# Fitting a nanobody to dihydroneopterin aldolase

A lone cysteine lies among the helices and loops of this site on 7,8-dihydroneopterin aldolase, an enzyme of folate biosynthesis. Every structure and binding outcome described here is computed, not measured.

Target sequence: MPSSAPRSTPDRITVHGLTGHGYHGVYPPEREHGQTFRVDAVLELDTAPAAAGDDLTLTVHYGELAQQLHALLVGEPVDLLETLAQRLADCCLAYPVVDAVEITVHKPEVDLGVPADDVTVAIRRERQ

Starting nanobody: QVQLVESGGGLVQPGGSLRLSCAASGFTISFSFMTWVRQAPGKGPEWIATILPNDFIYYDDSTKGRFTISRDNAKNTLYLQMTSLKPEDTALYYCAKTWVPPSSYLPLPIDYRGPGTQVTVSS

Computed backbone of the complex, before any changes:
Amino acid sequence: MPSSAPRSTPDRITVHGLTGHGYHGVYPPEREHGQTFRVDAVLELDTAPAAAGDDLTLTVHYGELAQQLHALLVGEPVDLLETLAQRLADCCLAYPVVDAVEITVHKPEVDLGVPADDVTVAIRRERQ
Amino acid sequence: QVQLVESGGGLVQPGGSLRLSCAASGFTISFSFMTWVRQAPGKGPEWIATILPNDFIYYDDSTKGRFTISRDNAKNTLYLQMTSLKPEDTALYYCAKTWVPPSSYLPLPIDYRGPGTQVTVSS
């Protein structure tokens, strides 16, 4: 009998800890001096077709994706981390094989006036 | 105010060369995804090349090896060097500010574009 049980976890390609110096934010010191931003991008896709044919066109060229994500971090400033995260997701979803992406943007240098290691914005976007 | 103004188009014979310029104001081009697009009469827009803030460059396969994108950050100007021009290259060429590189799957999202400069390749 065929099982109707779904996969517990989809296949994933992950870019962990991609960093860039950027000027995103609304406060003048952020815009003037910048800070390090760190990104984790988790792409959900089915890797079986690419593996079956050893076919790069059926998967994500993660080297090129990393260049695109880095370019957004070091590029034109936006006011909100939510905007930055959405644009990072747009780059990932531009790959047709990607069904969904989770983006986490980190500000490890943030000063909150109290002890903290980081502030993050995390989003999930699915192909429509 | 964001403005993009293209120049350098004209009439050229097959096999010839042209250098297109795109002067930008109101933003810093080295911080943006900068793209050249062309559109022939009666056809949809065709992406040509994109240069990223980190200097990574993408080319469409149809013009790869013949067209070169570059920029001069001090002049805030984007360039397209075209060589070995063919009649099929006849189109309105314009530059665009985007945040996503082109994909054969998705339409190119364009934040701003210029009015374009005409390139006509004819014997």

Numbering runs sequentially along each chain, without an antibody scheme. Each mutant changes the binder and is compared with its parent, the best design so far.

## F33M/N54S/L106I

F33 in CDR1 rests on target A71 and L72, and L106 in CDR3 on A94. N54 in CDR2 hydrogen-bonds to target Q67 and H70 and touches A71. What happens when all three change?

Predicted affinity falls sharply, and no reliable pose emerges. Serine may be too short for asparagine's bonds, but the changes cannot be judged separately.

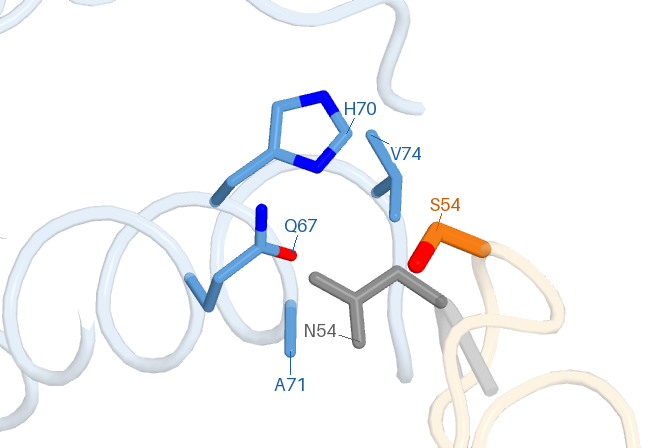
N54S beside target Q67, H70 and A71, with the old side chain gray, the new one orange and the target blue. Throughout, dashed lines are the polar contacts of just the one model drawn; the discussion ignores those that don't recur across predictions.

## S32W/W99M/P101T

S32 in CDR1 grazes target E76. In CDR3, W99 lies against target R87, and P101 against Q68 and C91. How do tryptophan, methionine and threonine fare here?

Predicted binding is greatly reduced, and the binder's placement becomes uncertain. Crowding at 32 or losing proline's rigidity could be responsible.

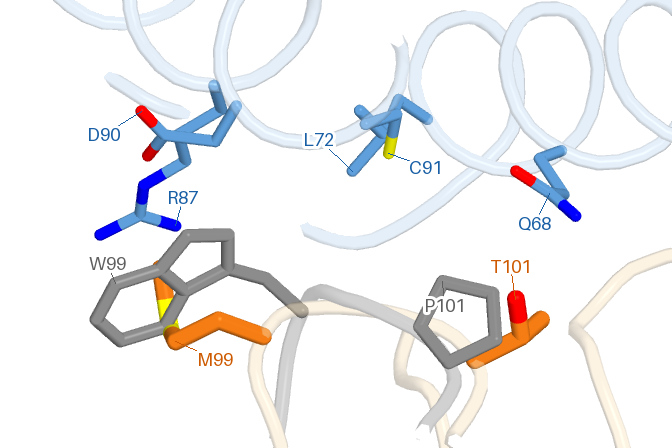
W99M/P101T laid onto the parent's pose, near target Q68, R87 and C91.

## W99Q

What if glutamine replaces the large ring that W99 lays against target R87?

Predicted binding is essentially unchanged, and the parent stays. Q99 only brushes target L72 and R87, suggesting that the ring's packing contributes little.

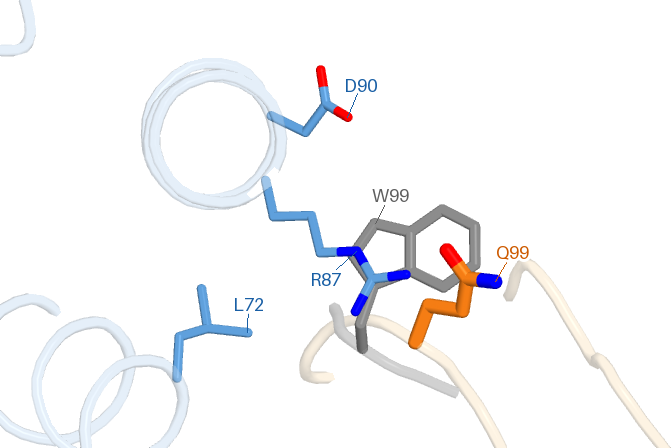
W99Q with target L72, R87 and D90.

## Y105W

Y105 in CDR3 touches target P96. Does a larger aromatic group make a difference?

The change is predicted to be harmless, but brings no clear gain and is dropped. W105 meets target A94 and Y95 instead, apparently an even trade.

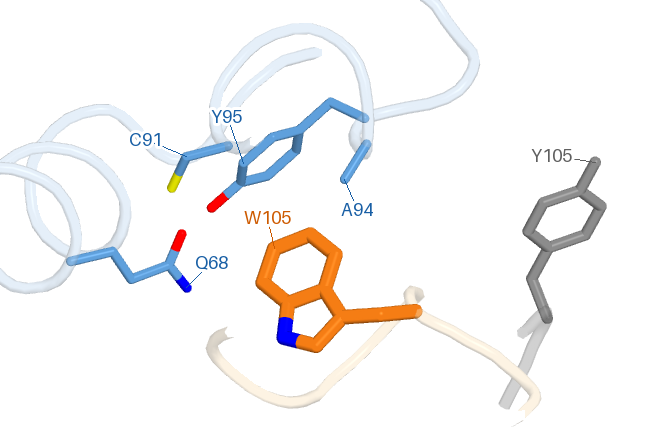
Y105W near target A94 and Y95, with the parent laid onto the mutant's pose.

## L106V

Binder L106 sits against target A94. What does the shorter valine do?

Predicted affinity holds steady, and leucine stays. V106 still reaches A94, so either aliphatic side chain seems sufficient.

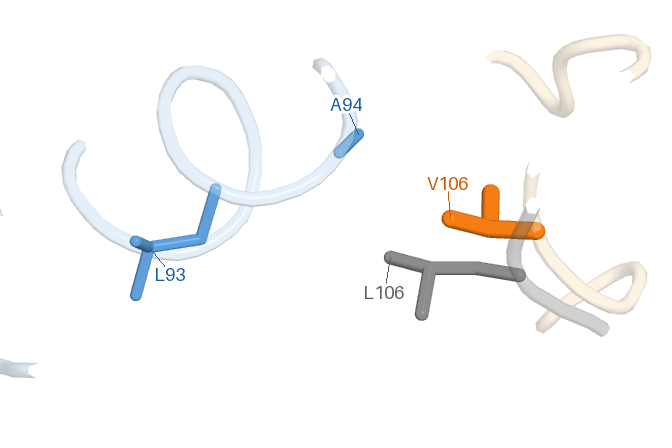
L106V beside target L93 and A94.

## W99Y/S103M

W99 contacts target R87, while S103, also in CDR3, touches target A94 and hydrogen-bonds to its backbone. How do tyrosine and methionine compare?

Predicted binding is about the same, and neither is kept. Y99 retains the R87 contact and adds a hydrogen bond to target D90. M103 lies against target A94 and Y95 without serine's bond. Gain and loss may cancel, or both may be minor.

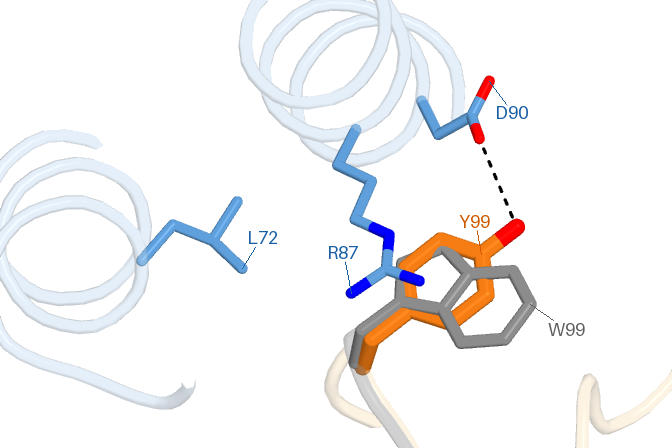
W99Y with target L72, R87 and D90.

## Y58Q/W99R

Y58 in CDR2 leans on target E64 and Q68, hydrogen-bonding to Q68 and the E64 backbone. What follows if it becomes glutamine while W99, against target R87, becomes arginine?

Predicted affinity rises, and this mutant becomes the parent. Q58 keeps a hydrogen bond to Q68, and R99 lies against R87 despite their like charges. Binder V100 gains contact with target C91, while P53 loses target A71. The binder may settle differently, but these contacts do not clearly explain the gain.

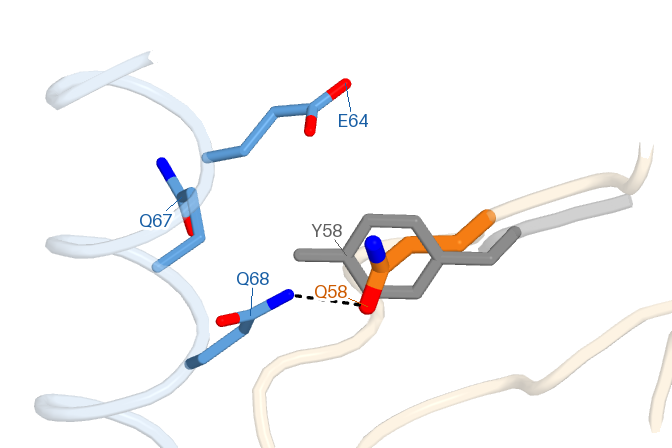
Y58Q beside target E64, Q67 and Q68.

## N54F/V100W/P101Y

N54 bonds to target Q67 and H70. In CDR3, V100 touches target R87 and C91, and P101 touches Q68 and C91. What comes of making all three aromatic?

The mutant is far inferior by the score, with no dependable pose. Phenylalanine cannot make asparagine's side-chain hydrogen bonds, and any of the rings might crowd the target's helices.

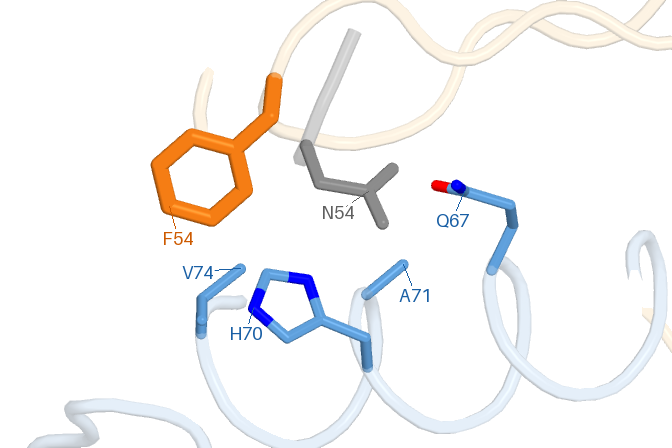
N54F laid onto the parent's pose, near target Q67, H70 and A71.

## N54D/F56H

Alongside N54 and its bonds to target Q67 and H70, F56 in CDR2 covers target E64 and Q67. How do the similarly shaped aspartate and histidine perform?

Predicted affinity decreases steeply, leaving no trustworthy contacts to inspect. Aspartate lacks asparagine's side-chain hydrogen-bond donor and adds a charge, a plausible cause, though histidine may also contribute.

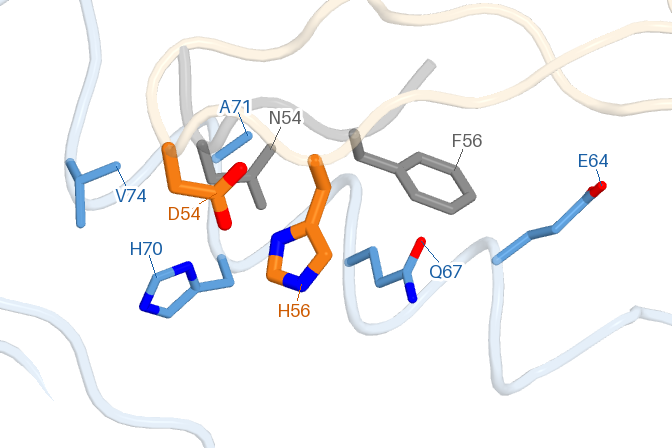
N54D/F56H with target E64, Q67, H70 and A71.

## V100L

Binder V100 meets target R87 and C91. What does one more carbon do?

Predicted binding is improved, and V100L joins Y58Q/W99R in the parent. L100 rests on target R87 and D90, while binder Q58 now touches and hydrogen-bonds to target E64. Leucine's longer reach may seat CDR3 better, with effects extending to CDR2.

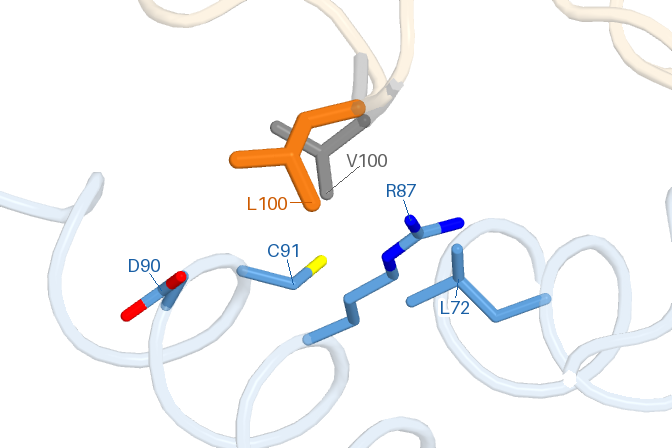
V100L among target L72, R87, D90 and C91.

## N54Y

N54 uses its small amide to bond with target Q67 and H70. What happens with tyrosine, which also forms hydrogen bonds?

This change alone is predicted to be very harmful. The binder adopts a different pose, with Y54 against target L72, R87 and D90 and bonded to D90. The ring probably cannot fit where asparagine does.

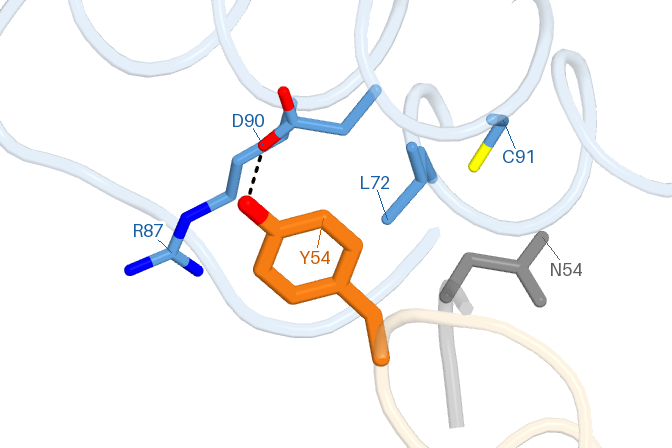
N54Y near target L72, R87 and D90, with the parent laid onto the mutant's pose.

## N54F/R99S

Binder R99 sits close to the positive charge of target R87, and N54 bonds to Q67 and H70. What is the net effect of serine at 99 and phenylalanine at 54?

Predicted affinity falls a long way, and no convincing pose is found. Since position 99 tolerates several side chains, N54F is the likelier cause, although this pair cannot establish that.

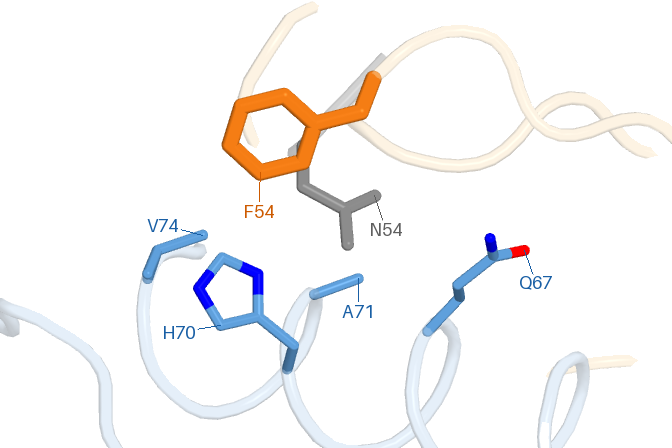
N54F beside target Q67, H70, A71 and V74.

## P101H

Binder P101 nestles against target Q68 and C91. How does histidine fare in its place?

Predicted binding is strongly reduced, and the complex cannot be modelled with confidence. Proline's compact ring probably both fits this spot and shapes CDR3, consistent with the earlier mutants carrying threonine or tyrosine here.

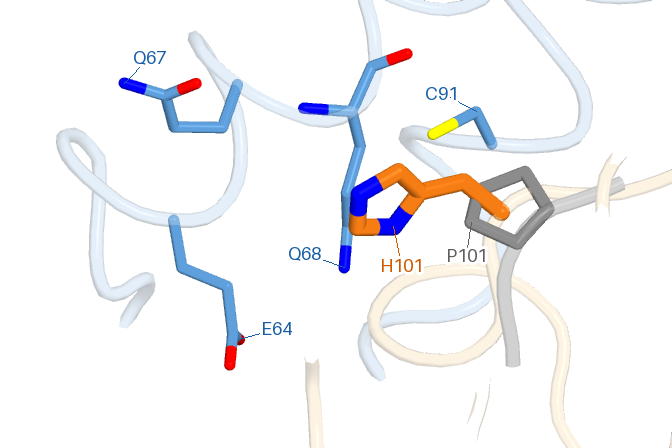
P101H laid onto the parent's pose, near target Q68 and C91.

## I29F/F31R/S32A

In CDR1, I29 makes no lasting target contact and S32 skims target E76. F31 lies on target G75 and E76, bonding backbone to backbone with E76. What does changing all three do?

Predicted affinity increases, and the three changes enter the parent. R31 keeps those contacts and also reaches target Y23, while F29 has no steady partner and A32 still only skims E76. Binder P53 regains target A71, and Q58 loses its packing against E64. Arginine's reach and its charge near acidic E76 may help, but no change is isolated.

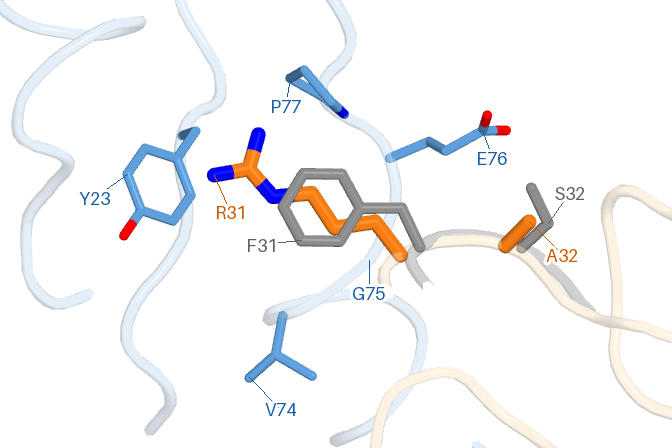
F31R/S32A with target Y23, G75, E76 and P77.

## S104P

S104 in CDR3 has no consistent contact with the target. Does proline's stiffer backbone matter here?

Predicted binding is effectively unchanged, so serine stays. P104 makes no steady contact either, and the loop appears to accommodate it.

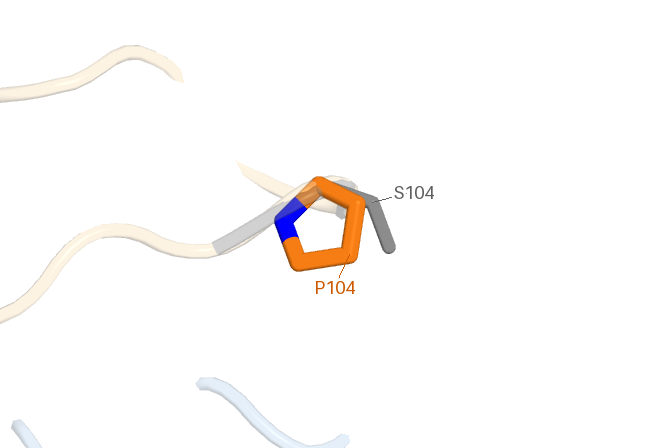
S104P, with no target residue near enough to draw.

## The resulting design

The best design carries I29F/F31R/S32A/Y58Q/W99R/V100L. Its predicted binding is greatly improved over the start, and its interface is modelled with confidence.

Final sequence: QVQLVESGGGLVQPGGSLRLSCAASGFTFSRAFMTWVRQAPGKGPEWIATILPNDFIQYDDSTKGRFTISRDNAKNTLYLQMTSLKPEDTALYYCAKTRLPPSSYLPLPIDYRGPGTQVTVSS

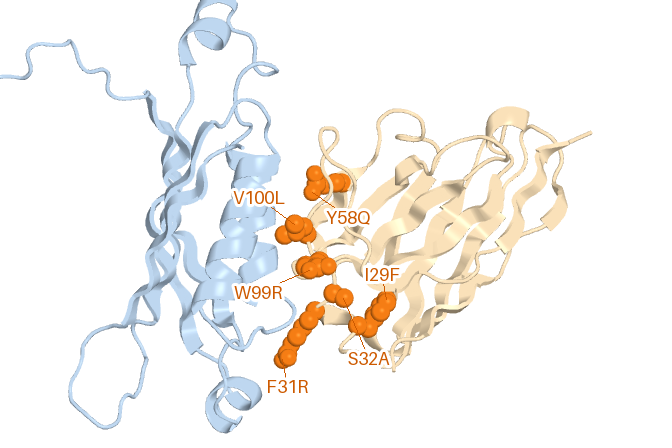
The final complex, with the target pale blue, the binder pale orange and side chains that differ from the start as orange spheres.

## What this target wants

The predictions favor a binder with asparagine at 54, bonding to target Q67 and H70, and proline at 101, against Q68 and C91. They prefer leucine to valine at 100, which in the final model touches target L72 and R87. Glutamine at 58, bonding to target E64 and Q68, and arginine at 31, along Y23, G75 and E76, are favored as parts of combined changes.

Binder F33, L52, P53 and F56 supply nonpolar packing along the target from Q67 to G75, and K97 forms a salt bridge with target E76, though none is tested alone. Positions 99 and 103 to 106 appear more permissive.

The predictions argue against bulky rings at 54 or 101, and even serine or aspartate at 54 appears only in much poorer mutants. Compact side chains with the original shape and bonding groups look safest at both positions.